A binder for this site on an ADP-ribose binding module from Eubacteriales had a mixed surface to deal with. Greasy side chains from the target's helices and a neighbouring strand needed covering, while the acidic residues and backbone groups around them needed either polar partners or continued access to water. The binder was a nanobody, and all the structures and binding outcomes described here came from computation, not measurement.

Target sequence: MGPIWRGGDNNEDELLASCYRSSLQLAVDNGLKTIAFPSISTGAYKFPIKRAAKIAIKEIYDFLCQNDSLTQVIMVCFDEMTQKAYEEALE

Starting nanobody: DVQLQESGGGLVQAGGSLRLSCAASGSLSGYLVVGWWRQAPGKEREFVARIIGRSYIRLADSVKGRFTISIDSAENTLALQMNRLKPEDTAVYYCFAMFFNSYWGQGTQVTVSS

Numbering runs sequentially along each chain and follows no antibody scheme. In the starting model, the binder's CDR3 loop set F99 against target I57, I60, M75, Y86 and L90, with F100 alongside. CDR1 added L32 to that patch, and CDR2 lay over the target's Y61, L64 and C65 and the loop beyond. Each mutant was built from and compared with the best design so far, called the reference.

## Mutant 1: R58F and F100Y

Under R58F and F100Y, the interface was predicted to become far weaker. Binder R58 had formed a salt bridge with target D68, and F100 had rested against target C77, Q83, Y86, E87 and L90. The mutant could not be placed reliably, so its contacts were unknown. Losing the charge pair or pushing a hydroxyl into a snug site could each have been costly. The starting design remained the reference.

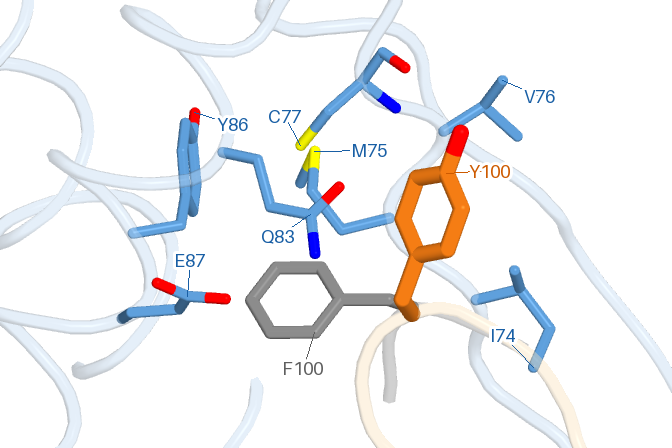
F100Y laid onto the reference pose near target C77, Q83, Y86 and E87, with the old side chain gray, the new one orange and target residues blue. Each close-up shows one of several predicted models, with close polar atoms joined by dashes; only those that persist from model to model count as bonds in the text.

## Mutant 2: F99M and F100W

With F99M and F100W, the modelled binder gripped the target far worse. Binder F99 had combined its nonpolar packing with a backbone hydrogen bond to target M75. Methionine traded that rigid ring for a flexible chain, while tryptophan enlarged its neighbour. No dependable pose emerged, leaving poor fit a plausible guess, and neither mutation was kept.

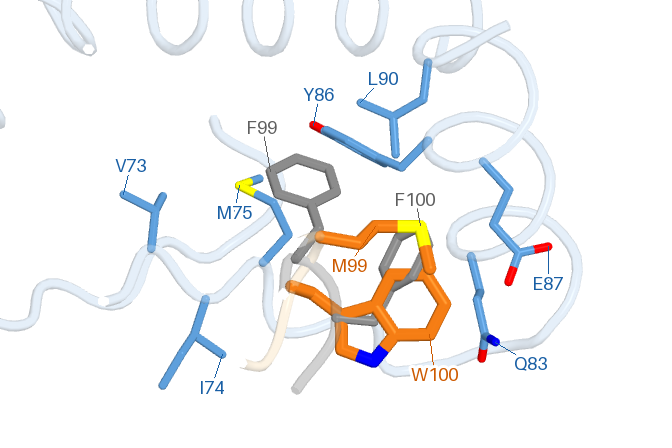
F99M and F100W beside target M75, Y86, E87 and L90.

## Mutant 3: G30R and N101Q

Introducing G30R and N101Q raised the binder's predicted affinity. In CDR1, G30 had only grazed target L90, whereas arginine reached target E87 and formed a salt bridge. Binder position 101 brushed target I74 both before and after, and binder R54 stopped packing against target E91. The new charge pair was the most visible explanation, though the two mutations were not separated. Both entered the reference.

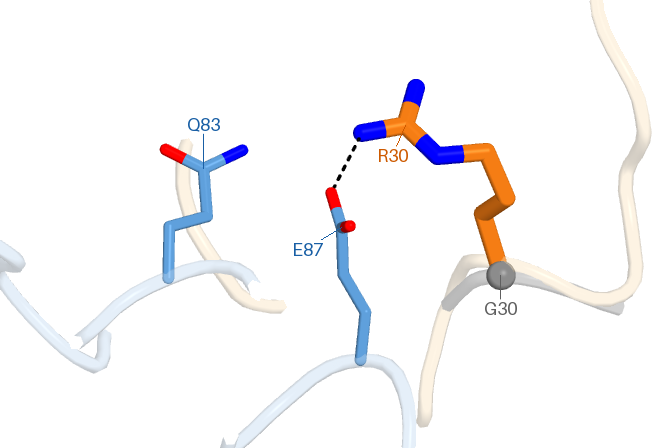
G30R with target Q83 and E87.

## Mutant 4: R58N and F99E

The R58N and F99E variant lost a great deal of computed affinity and had no trustworthy pose. Asparagine lacked the charge that binder R58 had paired with target D68. Glutamate at 99 would have put a carboxylate among target I57, I60 and M75, where shedding its water would probably go unrewarded. The reference was unchanged.

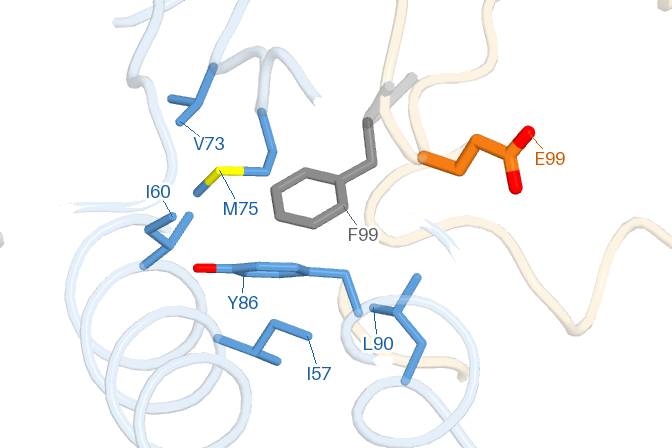
F99E laid onto the reference pose among target I57, I60, M75, Y86 and L90.

## Mutant 5: R30W, R50S, R54Q and Y56A

The predicted effect of R30W, R50S, R54Q and Y56A was far weaker binding. Binder R30 had paired with target E87, and R50 with target D68 while also hydrogen bonding to the backbone of L64, N67 and L70. Binder R54 had bonded to the backbone of target L90, and Y56 had covered target Y61 and C65. With so much altered and no reliable pose, the loss could not be traced to one position. All four were dropped.

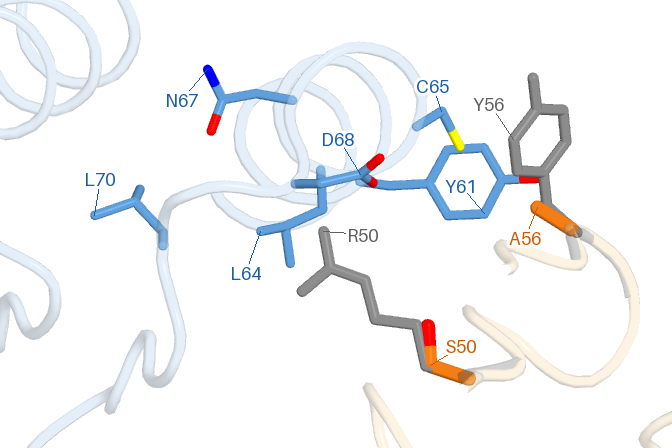
R50S and Y56A laid onto the reference pose near target Y61, L64, C65 and D68.

## Mutant 6: S55T and Q101N

The S55T and Q101N changes seemed to do almost nothing to predicted binding. Binder S55 had skimmed target Y61, and threonine made a hydrogen bond to it. Position 101 still brushed target I74, and binder S102 gained packing against target Q72. An exposed hydrogen bond often just replaces one to water, which may explain the flat result. The reference stayed.

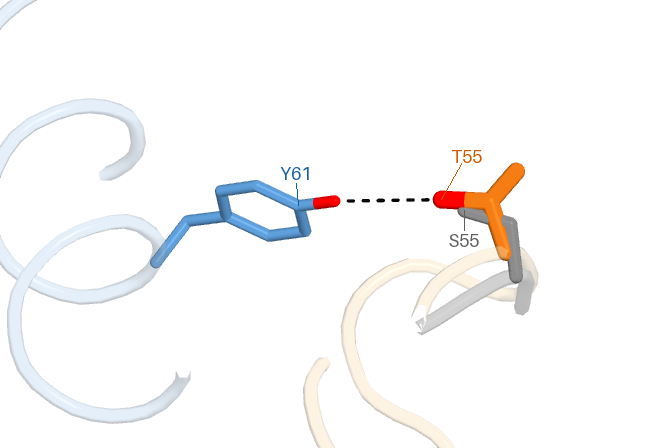
S55T next to target Y61.

## Mutant 7: R30K and I52Q

Under R30K and I52Q, the computed interface became far weaker, with no clear binding arrangement. Lysine kept the charge that binder R30 had offered target E87, though with less reach. Glutamine put a polar amide where binder I52 had nestled against target Y61, L64 and C65. That looked like the harsher change, but it was not tested alone. Neither was carried forward.

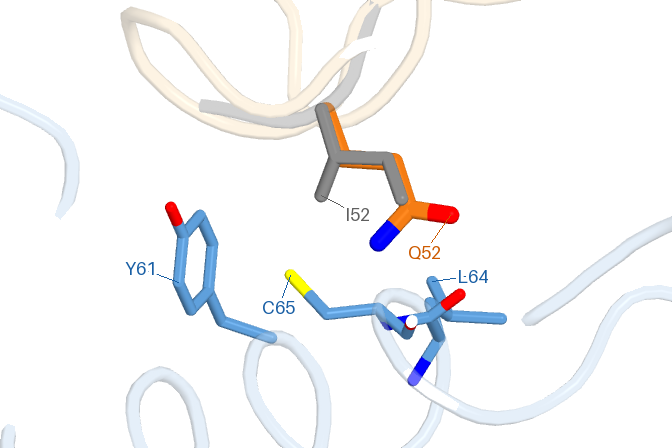
I52Q laid onto the reference pose against target Y61, L64 and C65.

## Mutant 8: G53I and Y56M

With G53I and Y56M, the binder was predicted to grip far worse. Its G53 had made only glancing contact with target Y61, while Y56 had lain against Y61 and C65. Glycine permits backbone shapes that isoleucine resists, so CDR2 may have been distorted as well as losing a ring. The pose was too uncertain to check this, and the pair was discarded.

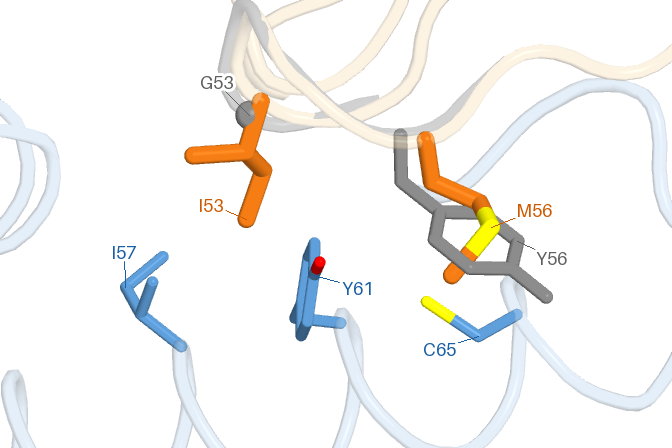
G53I and Y56M near target I57, Y61 and C65.

## Mutant 9: F99M and F100Y

Introducing F99M and F100Y sharply lowered predicted affinity. Both binder phenylalanines had leaned on target Y86 and L90, and their replacements found no convincing placement. Tyrosine thus fared like tryptophan in mutant 2, although the shared F99M could have accounted for both results. The reference held.

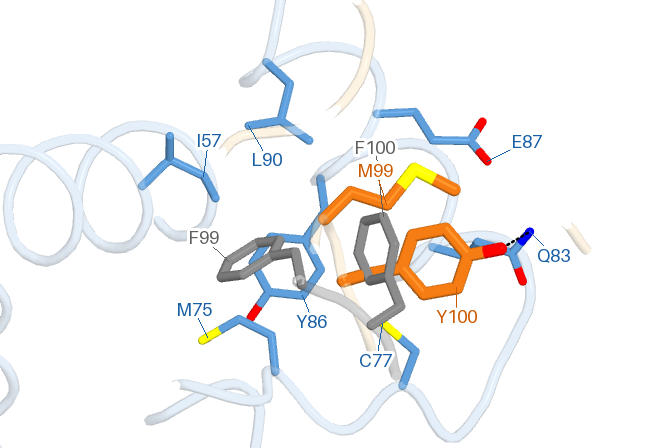
F99M and F100Y with target I57, M75, Y86 and L90.

## Mutant 10: G53E and F100Y

The G53E and F100Y variant lost much of its modelled affinity and was set aside. Glutamate added bulk and charge where binder G53 had just reached target Y61, and tyrosine added a hydroxyl to the ring near target C77 and Q83. No new contacts could be trusted. F100Y had now appeared in three large losses, which was suggestive, but always with a partner.

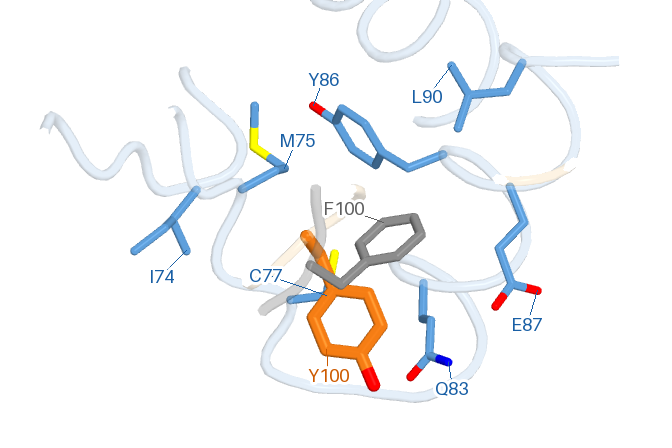
F100Y among target M75, C77, Q83, Y86 and E87.

## Mutant 11: Y56I and Q101K

The expected effect of Y56I and Q101K was far weaker binding. Yet isoleucine still sat against target Y61 and C65, lysine brushed target I74 as glutamine had, and binder R58 gained a hydrogen bond to the backbone of target C65. The contacts did not explain the drop. Neither mutation was kept.

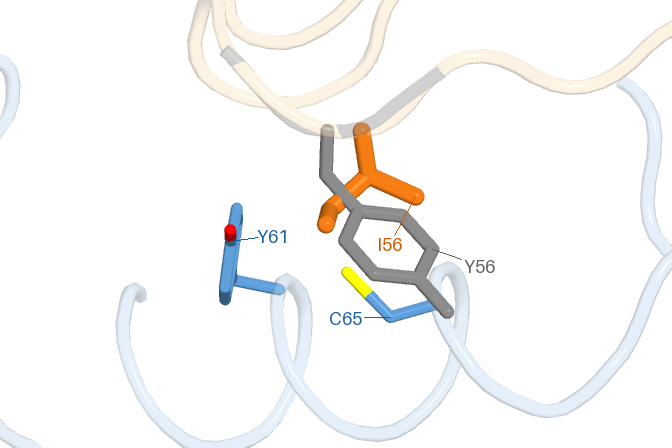
Y56I beside target Y61 and C65.

## Mutant 12: I52L and F100R

The I52L and F100R changes seemed to hurt predicted binding badly, and left the pose unresolved. Leucine preserved the greasy character of binder position 52, by target Y61 and L64, but moved its branch point. Arginine at 100 might have looked suited to nearby target E87, yet the phenylalanine had been packed between several side chains, probably a poor place for a charge. The reference stood.

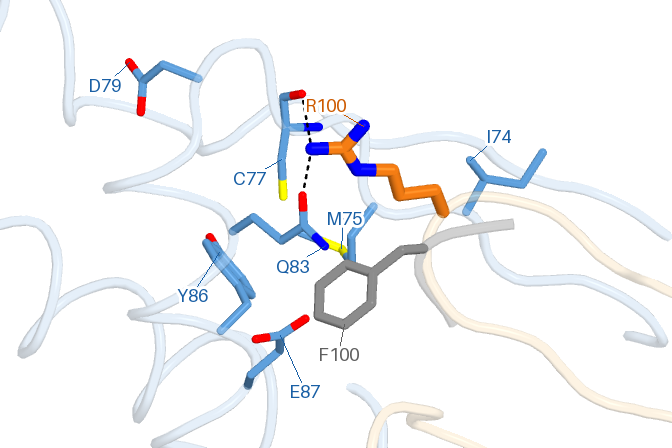
F100R with target M75, C77, D79, Y86 and E87.

## Mutant 13: I52A, S55D, F96M and F99S

Under I52A, S55D, F96M and F99S, the modelled interface became far weaker. Alanine and serine removed most of the side chains that had covered target L64 and the patch around I60, respectively. Binder F96 had rested on target Q72, and S55 had lightly met Y61. Lost nonpolar packing was a reasonable inference, though no reliable pose backed it. The set was rejected.

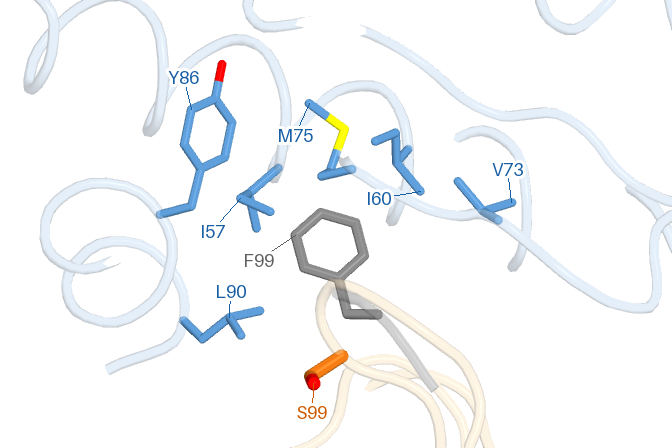
F99S among target I57, I60, M75, Y86 and L90.

## Mutant 14: S55E and Y56H

With S55E and Y56H, the binder was predicted to grip the target better. Where serine had hardly reached target Y61, the longer glutamate both lay against it and hydrogen bonded to it. Histidine preserved the packing on target Y61 and C65. Unlike the alanine, methionine and isoleucine tried at binder position 56, it also kept a flat ring, which may have mattered. The gain belonged to the pair, and both joined the reference.

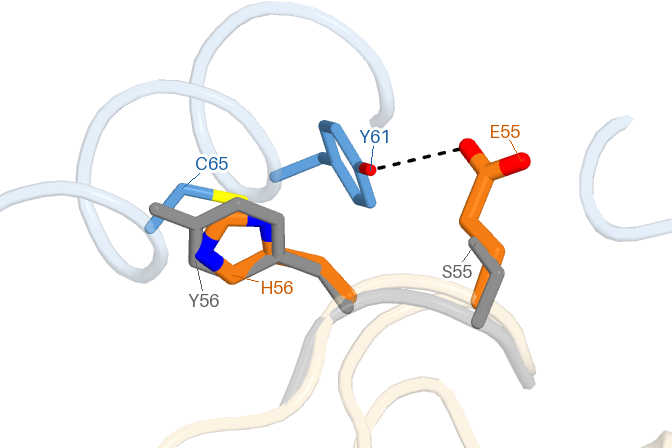
S55E and Y56H with target Y61 and C65.

## Mutant 15: V33T, R54L, M98S and F100L

Introducing V33T, R54L, M98S and F100L left predicted affinity about the same. Binder position 33 still grazed target L64, leucine at 54 gave up the bond to the backbone of target L90, and serine at 98 only brushed the target strand at Q72 and V73, where methionine had packed. Binder R50 also lost its salt bridge to target D68.

Leucine at 100 left target C77 and Q83 but held Y86, E87 and L90 and added M75. A nonpolar side chain without a ring apparently could serve there, although offsetting effects were possible. The reference was retained.

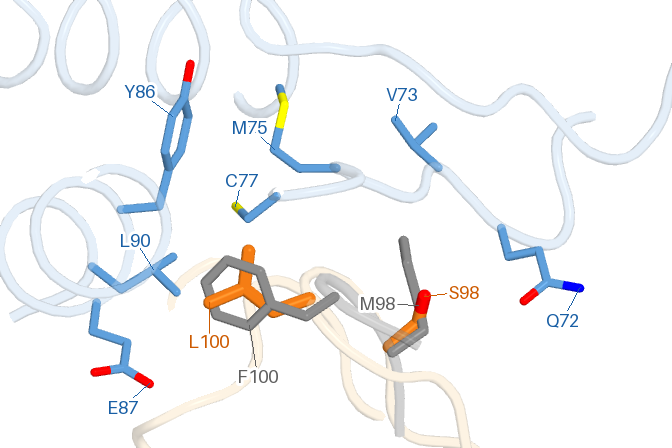
M98S and F100L near target Q72, V73, M75, Y86 and L90.

## Mutant 16: Y31H, V33T, R50D and F96G

The Y31H, V33T, R50D and F96G variant gained predicted affinity. It did so despite losing binder R50's backbone hydrogen bonds and its salt bridge to target D68, since aspartate merely grazed target T71. F96G gave up packing on target Q72, H31 made a faint new contact with target L90, and position 33 stayed at the fringe of target L64.

Other binder residues adjusted. Framework F47 settled on target T71, and R58 lay against target L64 and bonded to the backbone of N67. Meanwhile binder L32, I52 and R54 lost their interactions with target Y61, C65 and L90, respectively. R58 may have taken over part of R50's role, but the contacts explained the gain only partly. All four mutations passed into the reference.

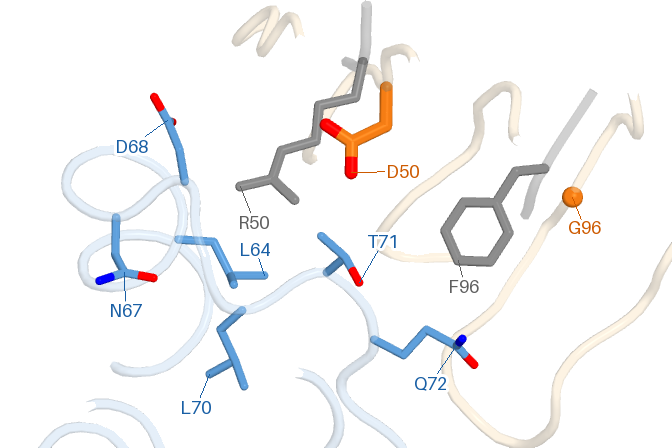
R50D and F96G with target L64, N67, D68, T71 and Q72.

## Mutant 17: F99M and F100W

The computed effect of F99M and F100W on this newer reference was far weaker binding. This time the contacts could be read. Methionine kept the backbone hydrogen bond to target M75 but lost the ring's contacts with I60 and L90. Tryptophan gained target M75 and also let go of L90, while binder M98 picked up target I74. Poorer coverage of the nonpolar patch was the likely cause, and the pair was dropped.

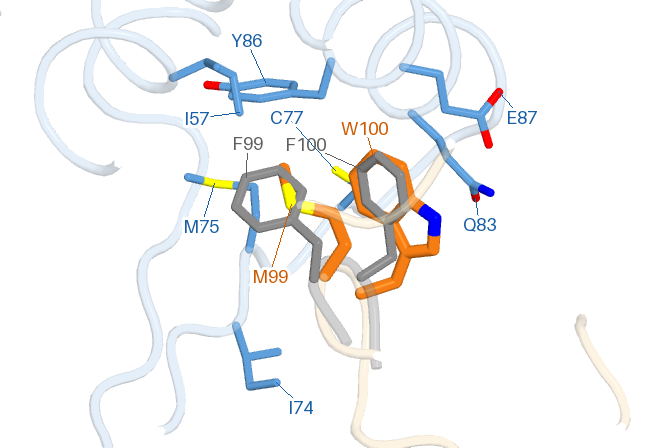
F99M and F100W against target I57, M75, C77 and Y86.

## Mutant 18: H56F and F100A

The H56F and F100A changes seemed to hurt modelled binding. Phenylalanine at 56 still touched target C65 but lacked histidine's hydrogen bond to its backbone. Alanine only skimmed the site that binder F100 had filled. Binder F99 traded target L90 for V73, L32 regained target Y61, and S102 lost its bond to target Q72. Both the vacated space and the missing hydrogen bonds could have contributed. The reference did not change.

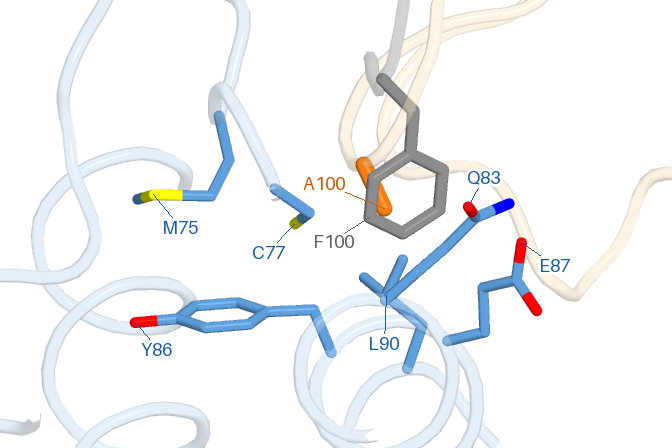
F100A near target M75, C77, Q83, Y86 and E87.

## Mutant 19: R30G and F100L

Under R30G and F100L, the predicted interface became neither clearly stronger nor weaker. Glycine surrendered the salt bridge to target E87 and just brushed L90. Leucine again exchanged target C77 and Q83 for M75, while binder F99 added target V73 and S102 lost its bond to target Q72. The salt bridge therefore looked dispensable here, unless leucine made up for it. The reference was kept.

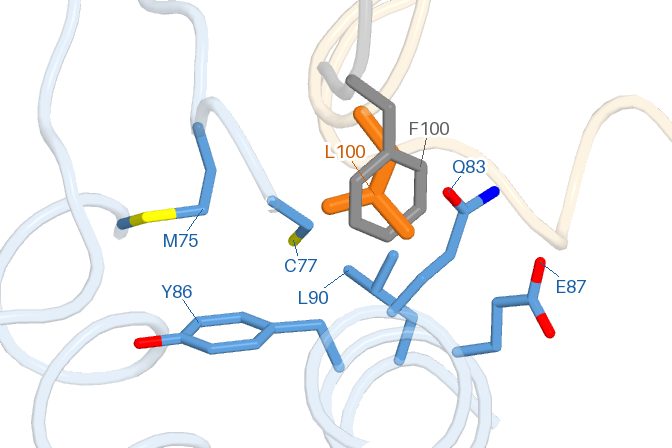
F100L among target M75, Y86, E87 and L90.

## The resulting design

The best design was mutant 16, predicted to bind far better than the start and with a confidently modelled interface. It carried G30R, Y31H, V33T, R50D, S55E, Y56H, F96G and N101Q.

Final nanobody: DVQLQESGGGLVQAGGSLRLSCAASGSLSRHLTVGWWRQAPGKEREFVADIIGREHIRLADSVKGRFTISIDSAENTLALQMNRLKPEDTAVYYCGAMFFQSYWGQGTQVTVSS

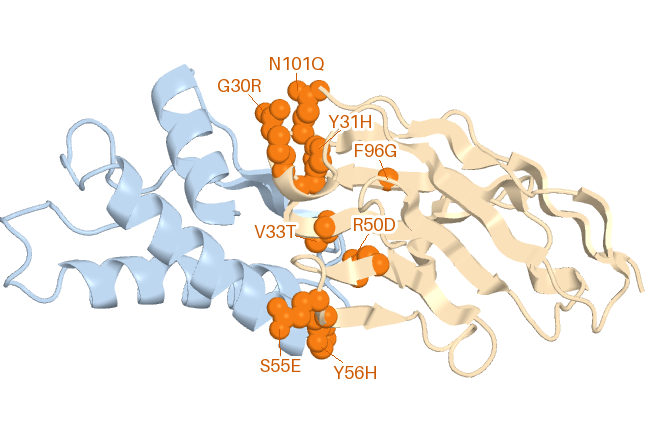
The final complex, with the target pale blue, the binder pale orange and side chains that differ from the start as orange spheres.

## What the target asked for

The predictions favored a nonpolar core supplied by CDR3. Binder F99 covered target I57, I60, M75, Y86 and L90 while pairing with the backbone of M75, and every mutant that replaced it fared far worse. Binder position 100 suited a fairly large hydrophobic side chain, either phenylalanine or leucine. Binder L32 and I52 extended the packing across target I60, L90, Y61 and L64.

Around that core, the models favored polar partners: binder E55 for target Y61, a ring able to hydrogen bond at binder 56 for target C65, and binder R58 for the target backbone at N67 and L70. Binder R30 paired with target E87 but appeared optional, and R50 could be replaced despite its many initial contacts.

Because mutations always came in groups, the warnings remained inferences. The predictions argued against flexible, small or charged residues at binder 99, against tyrosine, tryptophan, arginine or alanine at 100, and against replacing I52, G53 or R58 or removing the ring at 56.